The target was a bacterial peptidyl-prolyl cis-trans isomerase.

Target sequence: MPIGANKVVTLNFTLKDEQGNILDTTENAQPFSYISGQEQILPKLEEEVDSMIIGGKKHISIPAAEAYGEYNEEVVQVVGRENFPQDFLLEVGMQYIASAPDGTKMPFTITNVEGDDITIDFNHPLAGKDLEFDVELLDVRDASPEELAHGHVHGPDGHHHH

Starting minibinder sequence: QSYRKFRRALIRAFLFEPARKKWQEFAQYLAKSFSSTDVRFEDPDDDDDEEELREAVIEIGKSFFADWDDPEFLEEAYDYVLSALR

Co-folded model of the target and the binder:
């Protein structure tokens, strides 16, 4: 039986790239929970989890097009060094934030430095990467009416602390 | 150091489907805006101030999650995302 919609799904995962490097994990941290059928997680990941049983483990491969998207060269820009505050370290791999006057903020990665020409890359860090999830399904329960109304998971005691 | 925490927070934020879909749209918007002298660059973790890094992640989330104006949703979703900064 599939898990179905409007459930609180709790799982452990380890996310790796195709080379086996760990990119994120719930190991030594709290498990991850979401409400099913609410488009809260990657559609392909939810599709694969929907067939699992509690206590089950599954390895899930997600191609880039169904994960963080294909790499897009149109969002790569070369800008002059003078556009950066002088105290910024401008090295490949550094991540900073671009701010537009309308308040829009977007992170970027510096991917090349050639003299005064700085290449900034607005792709998601995982764009173009096929992903490997190792998932363990820990629990499935009905979402409460309050959780469904608010669209987020509440703890077992059903309360937020301030 | 702080850049690993920031990168991991971004990965966690985009586990959420609405943010994933919006990323490309906003990236193209800002890439076009770089012909403008009004685009400014900020350091997400100036002087390793964890509060500034937390605020930077929240402000980025507001750009990606236009519908994330529900304080209770932001608190729960961002607790998961912000735990990458700890």
């Amino acid at each position: 039986m599939p898990i179905g919609a409007n459930k609180v799904v709790t799982l452990n995962f380890t996310l790796k790239d195709e080379q086996g490097n760990i990119l994120d994990t719930t190991e030594n941290a709290q498990p991850f929970s979401y409400i099913s059928g609410q488009e809260q997680i990657l559609p392909k990941l939810e599709e694969e989890v929907d067939s699992m049983i509690i206590g089950g483990k599954k390895h899930i491969s997600i191609p880039a097009a169904e994960a963080y998207g294909e790499y897009n060269e149109e969002v790569v820009q070369v800008v002059g060094r003078e556009n950066f505050p002088q105290d910024f370290l401008l090295e490949v791999g550094m991540q900073y934030i671009a701010s537009a006057p309308d308040g829009t903020k977007m992170p970027f990665t510096i991917t090349n430095v050639e003299g005064d020409d700085i290449t900034i890359d607005f792709n998601h860090p995982l764009a173009g990467k096929d992903l490997e999830f190792d998932v363990e399904l820990l629990d499935v329960r009905d979402a409460s009416p309050e959780e469904l109304a608010h669209g987020h998971v509440h703890g077992p005691d059903g309360h937020h602390h301030h | 150091q702080s850049y690993r925490k920031f990168r991991r927070a971004l990965i966690r934020a985009f586990l959420f489907e609405p943010a994933r879909k919006k990323w490309q749209e906003f990236a193209q918007y800002l890439a076009k805006s770089f012909s403008s002298t009004d685009v400014r660059f900020e350091d997400p973790d100036d002087d390793d101030d964890e509060e500034e890094l937390r605020e930077a992640v929240i402000e980025i989330g507001k750009s990606f999650f236009a519908d994330w104006d529900d304080p209770e949703f932001l608190e729960e979703a961002y607790d998961y995302v912000l735990s990458a900064l700890r």

All structures were computed models, and the binding outcomes were predicted from them rather than measured.

## Variant 1: F6R/R20H

The double mutation F6R/R20H scored far below the starting design, which remained the template. In binder helix 1, Phe6 had rested against target Gln95, Ile97 and Pro107. In helix 2, Arg20 had touched target Tyr68 and hydrogen-bonded to the Ala67 backbone. The variant could not be placed reliably on the target, so its contacts were unknown and neither mutation could be singled out.

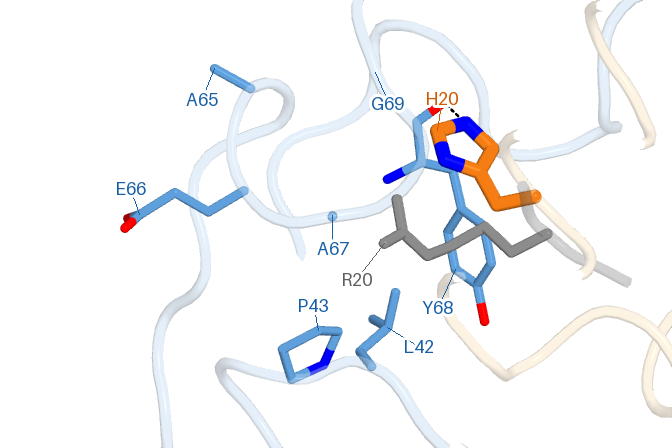
R20H near target Ala67 and Tyr68, with the old side chain gray, the new one orange and target residues blue. The close-ups each come from a single predicted structure, whose polar contacts are dashed; only those that persist from model to model count as bonds in the text.

## Variant 2: F34L

F34L, in helix 2, scored above the template and was carried forward. Phe34 had touched target Val79, whereas leucine lay against Gln77, Ile120 and Phe122. The smaller, branched side chain probably fitted this largely hydrophobic patch better.

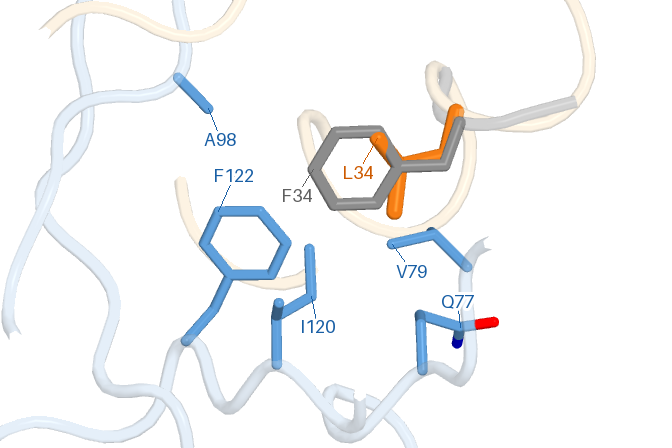
F34L among target Gln77, Val79, Ile120 and Phe122.

## Variant 3: E76S

With E76S in helix 4, the design scored about level with the template, which was retained. Serine still touched target His152 but gave up glutamate's hydrogen bond to it and the contact with Val153. Those interactions apparently contributed little.

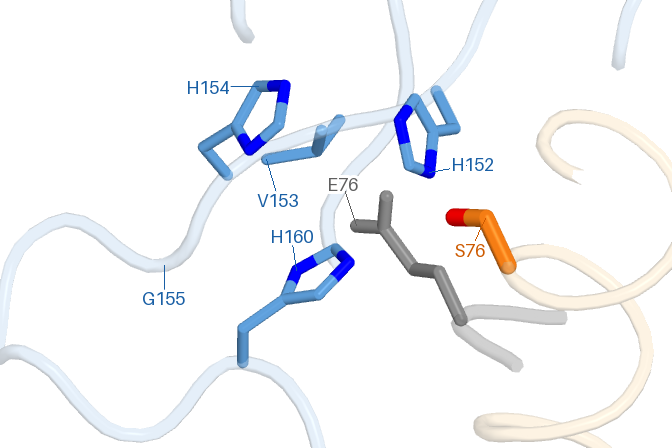
E76S beside target His152 and Val153.

## Variant 4: L30F/E42T/E76W

Together, L30F/E42T/E76W scored above the template and replaced it. In helix 2, Phe30 kept leucine's contacts with target Ala98, Thr104, Met106 and Phe122 while adding Ser99, Ala100 and Lys105. On the binder's strand, Thr42 preserved a backbone hydrogen bond with target Ile97 but lost glutamate's hydrogen bond to Ser99 and salt bridge with Lys105. Trp76 lay against target Ser33 and His152. Broader packing by the Phe30 ring was a plausible explanation, although no mutation was isolated.

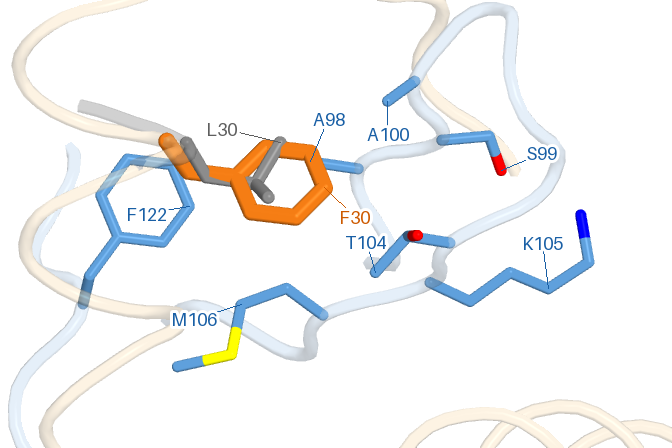
L30F near target Ala98, Ser99, Ala100, Met106 and Phe122.

## Variant 5: E17Q/F73R

E17Q/F73R scored roughly even with the template and was not kept. At the start of helix 2, Gln17 still touched target Pro43 but lacked the backbone hydrogen bond with Gln40. In helix 4, Arg73 retained contact with target Gly151 and lost His152, which gained a hydrogen bond from binder Glu72. These changes were either minor or offset one another.

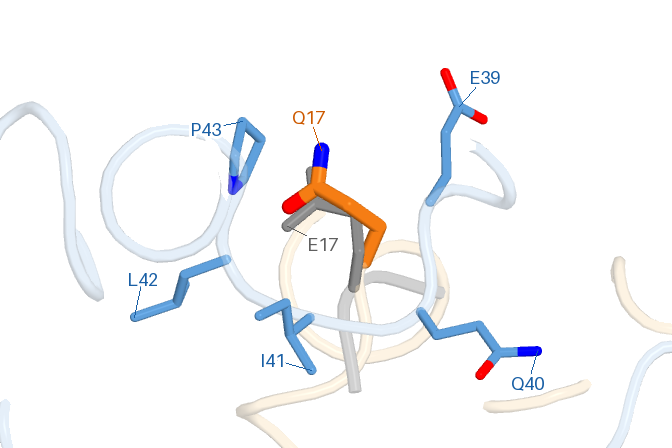
E17Q beside target Gln40 and Pro43.

## Variant 6: I11K/V39R/E59D

The combination I11K/V39R/E59D scored far below the template and was discarded. Ile11, in helix 1, had contacted target Leu126 and made a backbone hydrogen bond to Tyr68, whereas lysine only grazed Asp24. Loop residue 39 shifted from target Ala98 to Val79, and the shorter Asp59 in helix 3 no longer reached target Lys105. Placing charges at hydrophobic contacts was a likely cost, but each mutation's share was unknown.

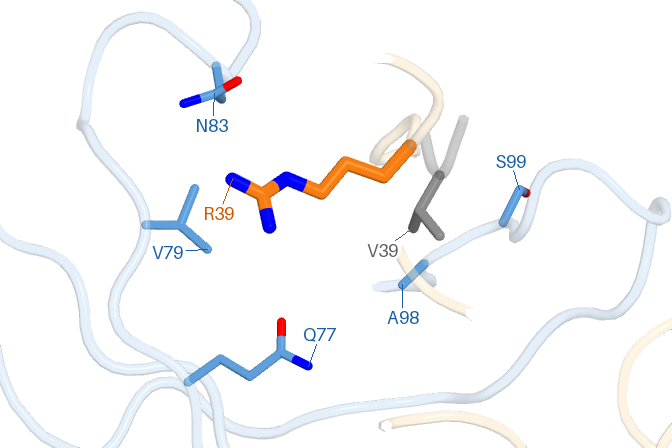
V39R near target Val79 and Ala98.

## Variant 7: W76T

W76T scored about the same as the template, so tryptophan stayed. Threonine lost the contact with target Ser33 but remained against His152 and hydrogen-bonded to it. As with E76S, the result suggested a tolerant position that did not need a large ring.

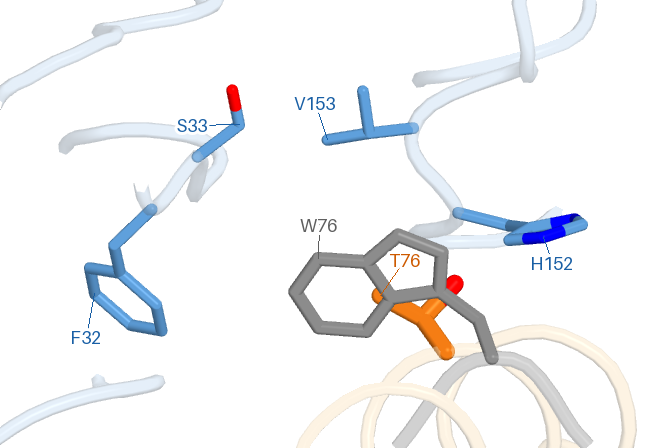
W76T beside target Ser33 and His152.

## Variant 8: F73L

Scoring above the template, F73L was adopted. Leucine kept the contact with target His152 and gave up Gly151. Elsewhere, binder Phe16 and Trp68 gained contacts with target Phe32 and Gln40, respectively, and binder Tyr29 hydrogen-bonded to target Asp102, while binder Ser63 and Phe64 lost interactions. The local contacts did not explain the gain, which may have reflected a wider adjustment of the interface.

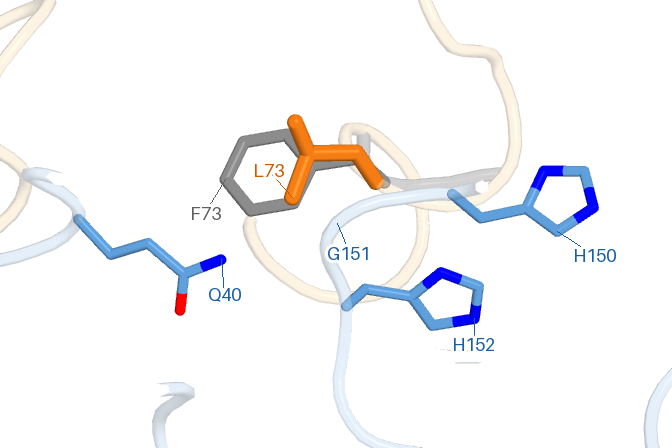
F73L near target Gly151 and His152.

## Variant 9: F41L/T42I

The strand mutations F41L/T42I scored far below the template and were dropped. Phe41 had nestled among target Asn83, Phe84, Ala98, Phe108 and Ile120. Leucine gained Phe88 but lost Asn83 and Ile120 from that group. Ile42 maintained the backbone hydrogen bond with target Ile97 and added packing against Ile97 and Lys105. The aromatic pocket may have needed the full phenylalanine ring, though a cost from Ile42 could not be excluded.

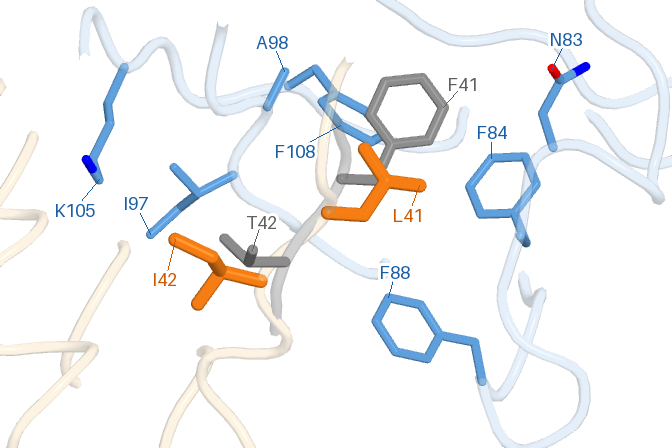
F41L/T42I among target Phe84, Phe88, Ile97, Lys105 and Phe108.

## Variant 10: R8K/F30H

R8K/F30H scored below the template, which stood unchanged. In helix 1, Lys8 touched target Asp24 as arginine had. His30, however, retained only target Thr104 from the broad surface covered by phenylalanine. The smaller, more polar ring therefore seemed the likelier cause.

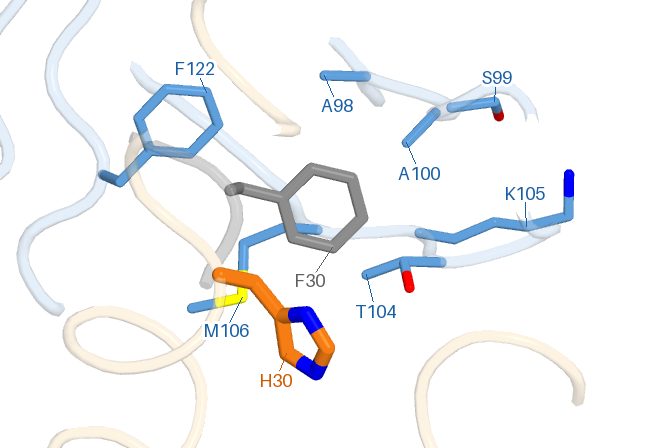
F30H near target Thr104, Met106 and Phe122.

## Variant 11: F30L/I58E

The variant carrying F30L/I58E scored far below the template and was set aside. Returning to Leu30 removed contacts with target Ser99, Ala100 and Lys105. Position 58, in helix 3, made no lasting target contact with either side chain, but a charge there might have disturbed the binder's own fold. The two effects could not be separated.

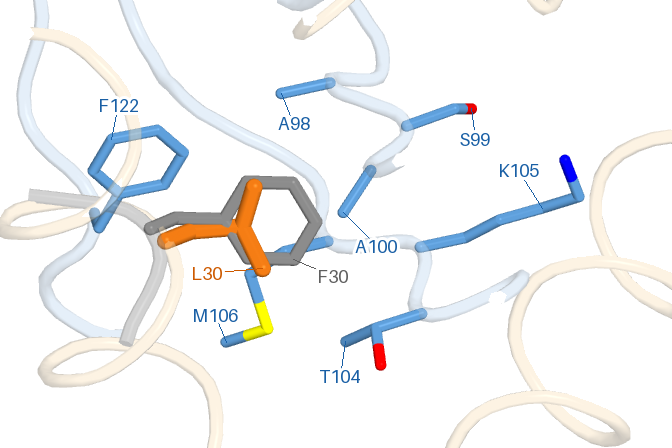
F30L near target Ser99, Ala100, Lys105 and Met106.

## Variant 12: F14A/D43P

F14A/D43P scored above the template and took its place. In helix 1, Ala14 kept target Tyr68 as a neighbor but lost His124, while binder Leu10 gained a backbone hydrogen bond to that histidine and contact with target Pro125. Just past the strand, Pro43 touched target Phe88 and Tyr96, as aspartate had. Removing the ring may have let the helix settle, and uncharged proline may have better suited its aromatic neighbors. Neither mutation was tested alone.

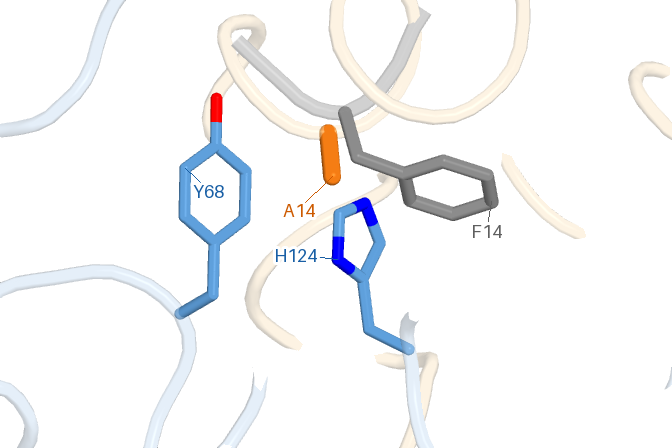
F14A beside target Tyr68 and His124.

## Variant 13: L15M

In helix 1, L15M scored below the template and was not retained. The backbone hydrogen bond with target Leu42 survived, but side-chain contact moved from target Phe32 to Phe13. Since leucine and methionine are both hydrophobic, shape probably made the difference.

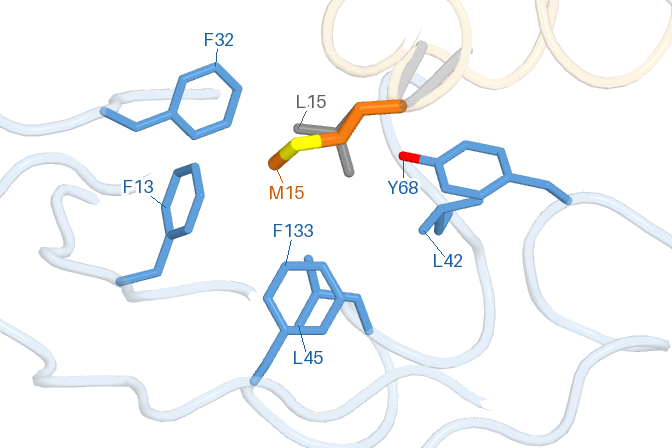
L15M among target Phe13, Phe32 and Leu42.

## Variant 14: E17R

E17R scored far below the template, so glutamate remained. Arginine formed a salt bridge with target Glu39 but lost the Gln40 backbone hydrogen bond and the Pro43 contact. Binder Leu10, Ile60 and Trp68 also lost contacts. Because E17Q/F73R had shed the same hydrogen bond without a net penalty, leaving target Pro43 and shifting the wider interface were likelier explanations.

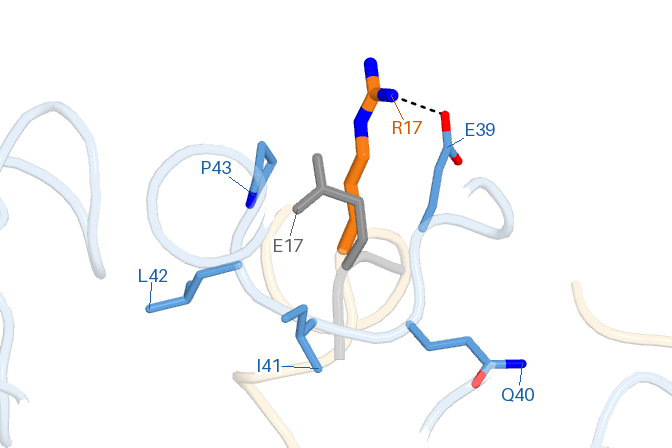
E17R near target Glu39, Gln40 and Pro43.

## Variant 15: S83R

S83R, in helix 4, scored below the template and was left out. Serine had made no persistent target contact, whereas arginine hydrogen-bonded to target Gln30. Binder Phe64 gained contact with target Pro107, and binder Glu72 lost contact with target His160. These changes did not clearly explain the decline.

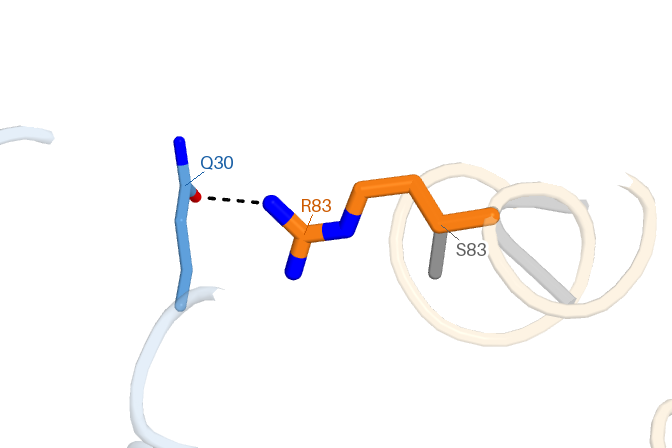
S83R beside target Gln30.

## The resulting design

Variant 12 was the best overall and scored far above the starting design, with a confidently predicted interface. It carried F14A/L30F/F34L/E42T/D43P/F73L/E76W.

Final sequence: QSYRKFRRALIRAALFEPARKKWQEFAQYFAKSLSSTDVRFTPPDDDDDEEELREAVIEIGKSFFADWDDPELLEWAYDYVLSALR

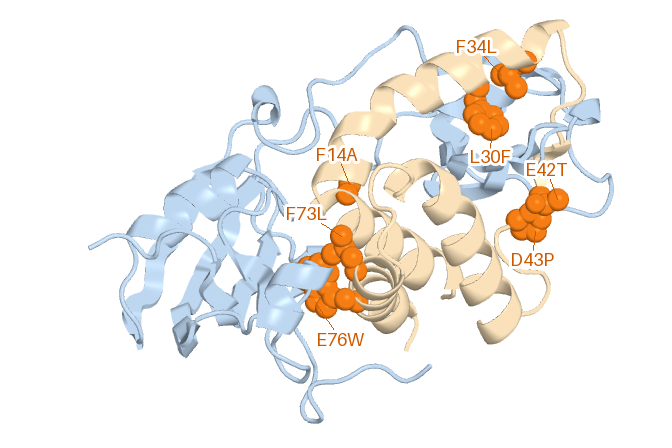
The final complex, with the target pale blue, the binder pale orange and side chains differing from the start as orange spheres.

## What the predictions favored

The predictions favored hydrophobic side chains shaped to each site. Single mutations supported leucine over phenylalanine at binder positions 34 and 73, and over methionine at 15. Combined mutations pointed, less directly, to Phe30 against target Met106 and Phe122, Phe41 in the pocket around target Phe84 and Phe108, and Ile11 against target Leu126. Small Ala14 and rigid Pro43 were favored as a pair. The best binder also kept Phe6 and Arg20, along with backbone hydrogen bonds from its Leu15, Glu17, Arg40 and Thr42, while position 76 accepted varied side chains.

The predictions disfavored arginine at binder positions 17 and 83 despite its new polar contacts. They also weighed against combinations that shrank Phe30 or Phe41, or that placed charges at the binder's hydrophobic positions 6, 11, 39 or 58.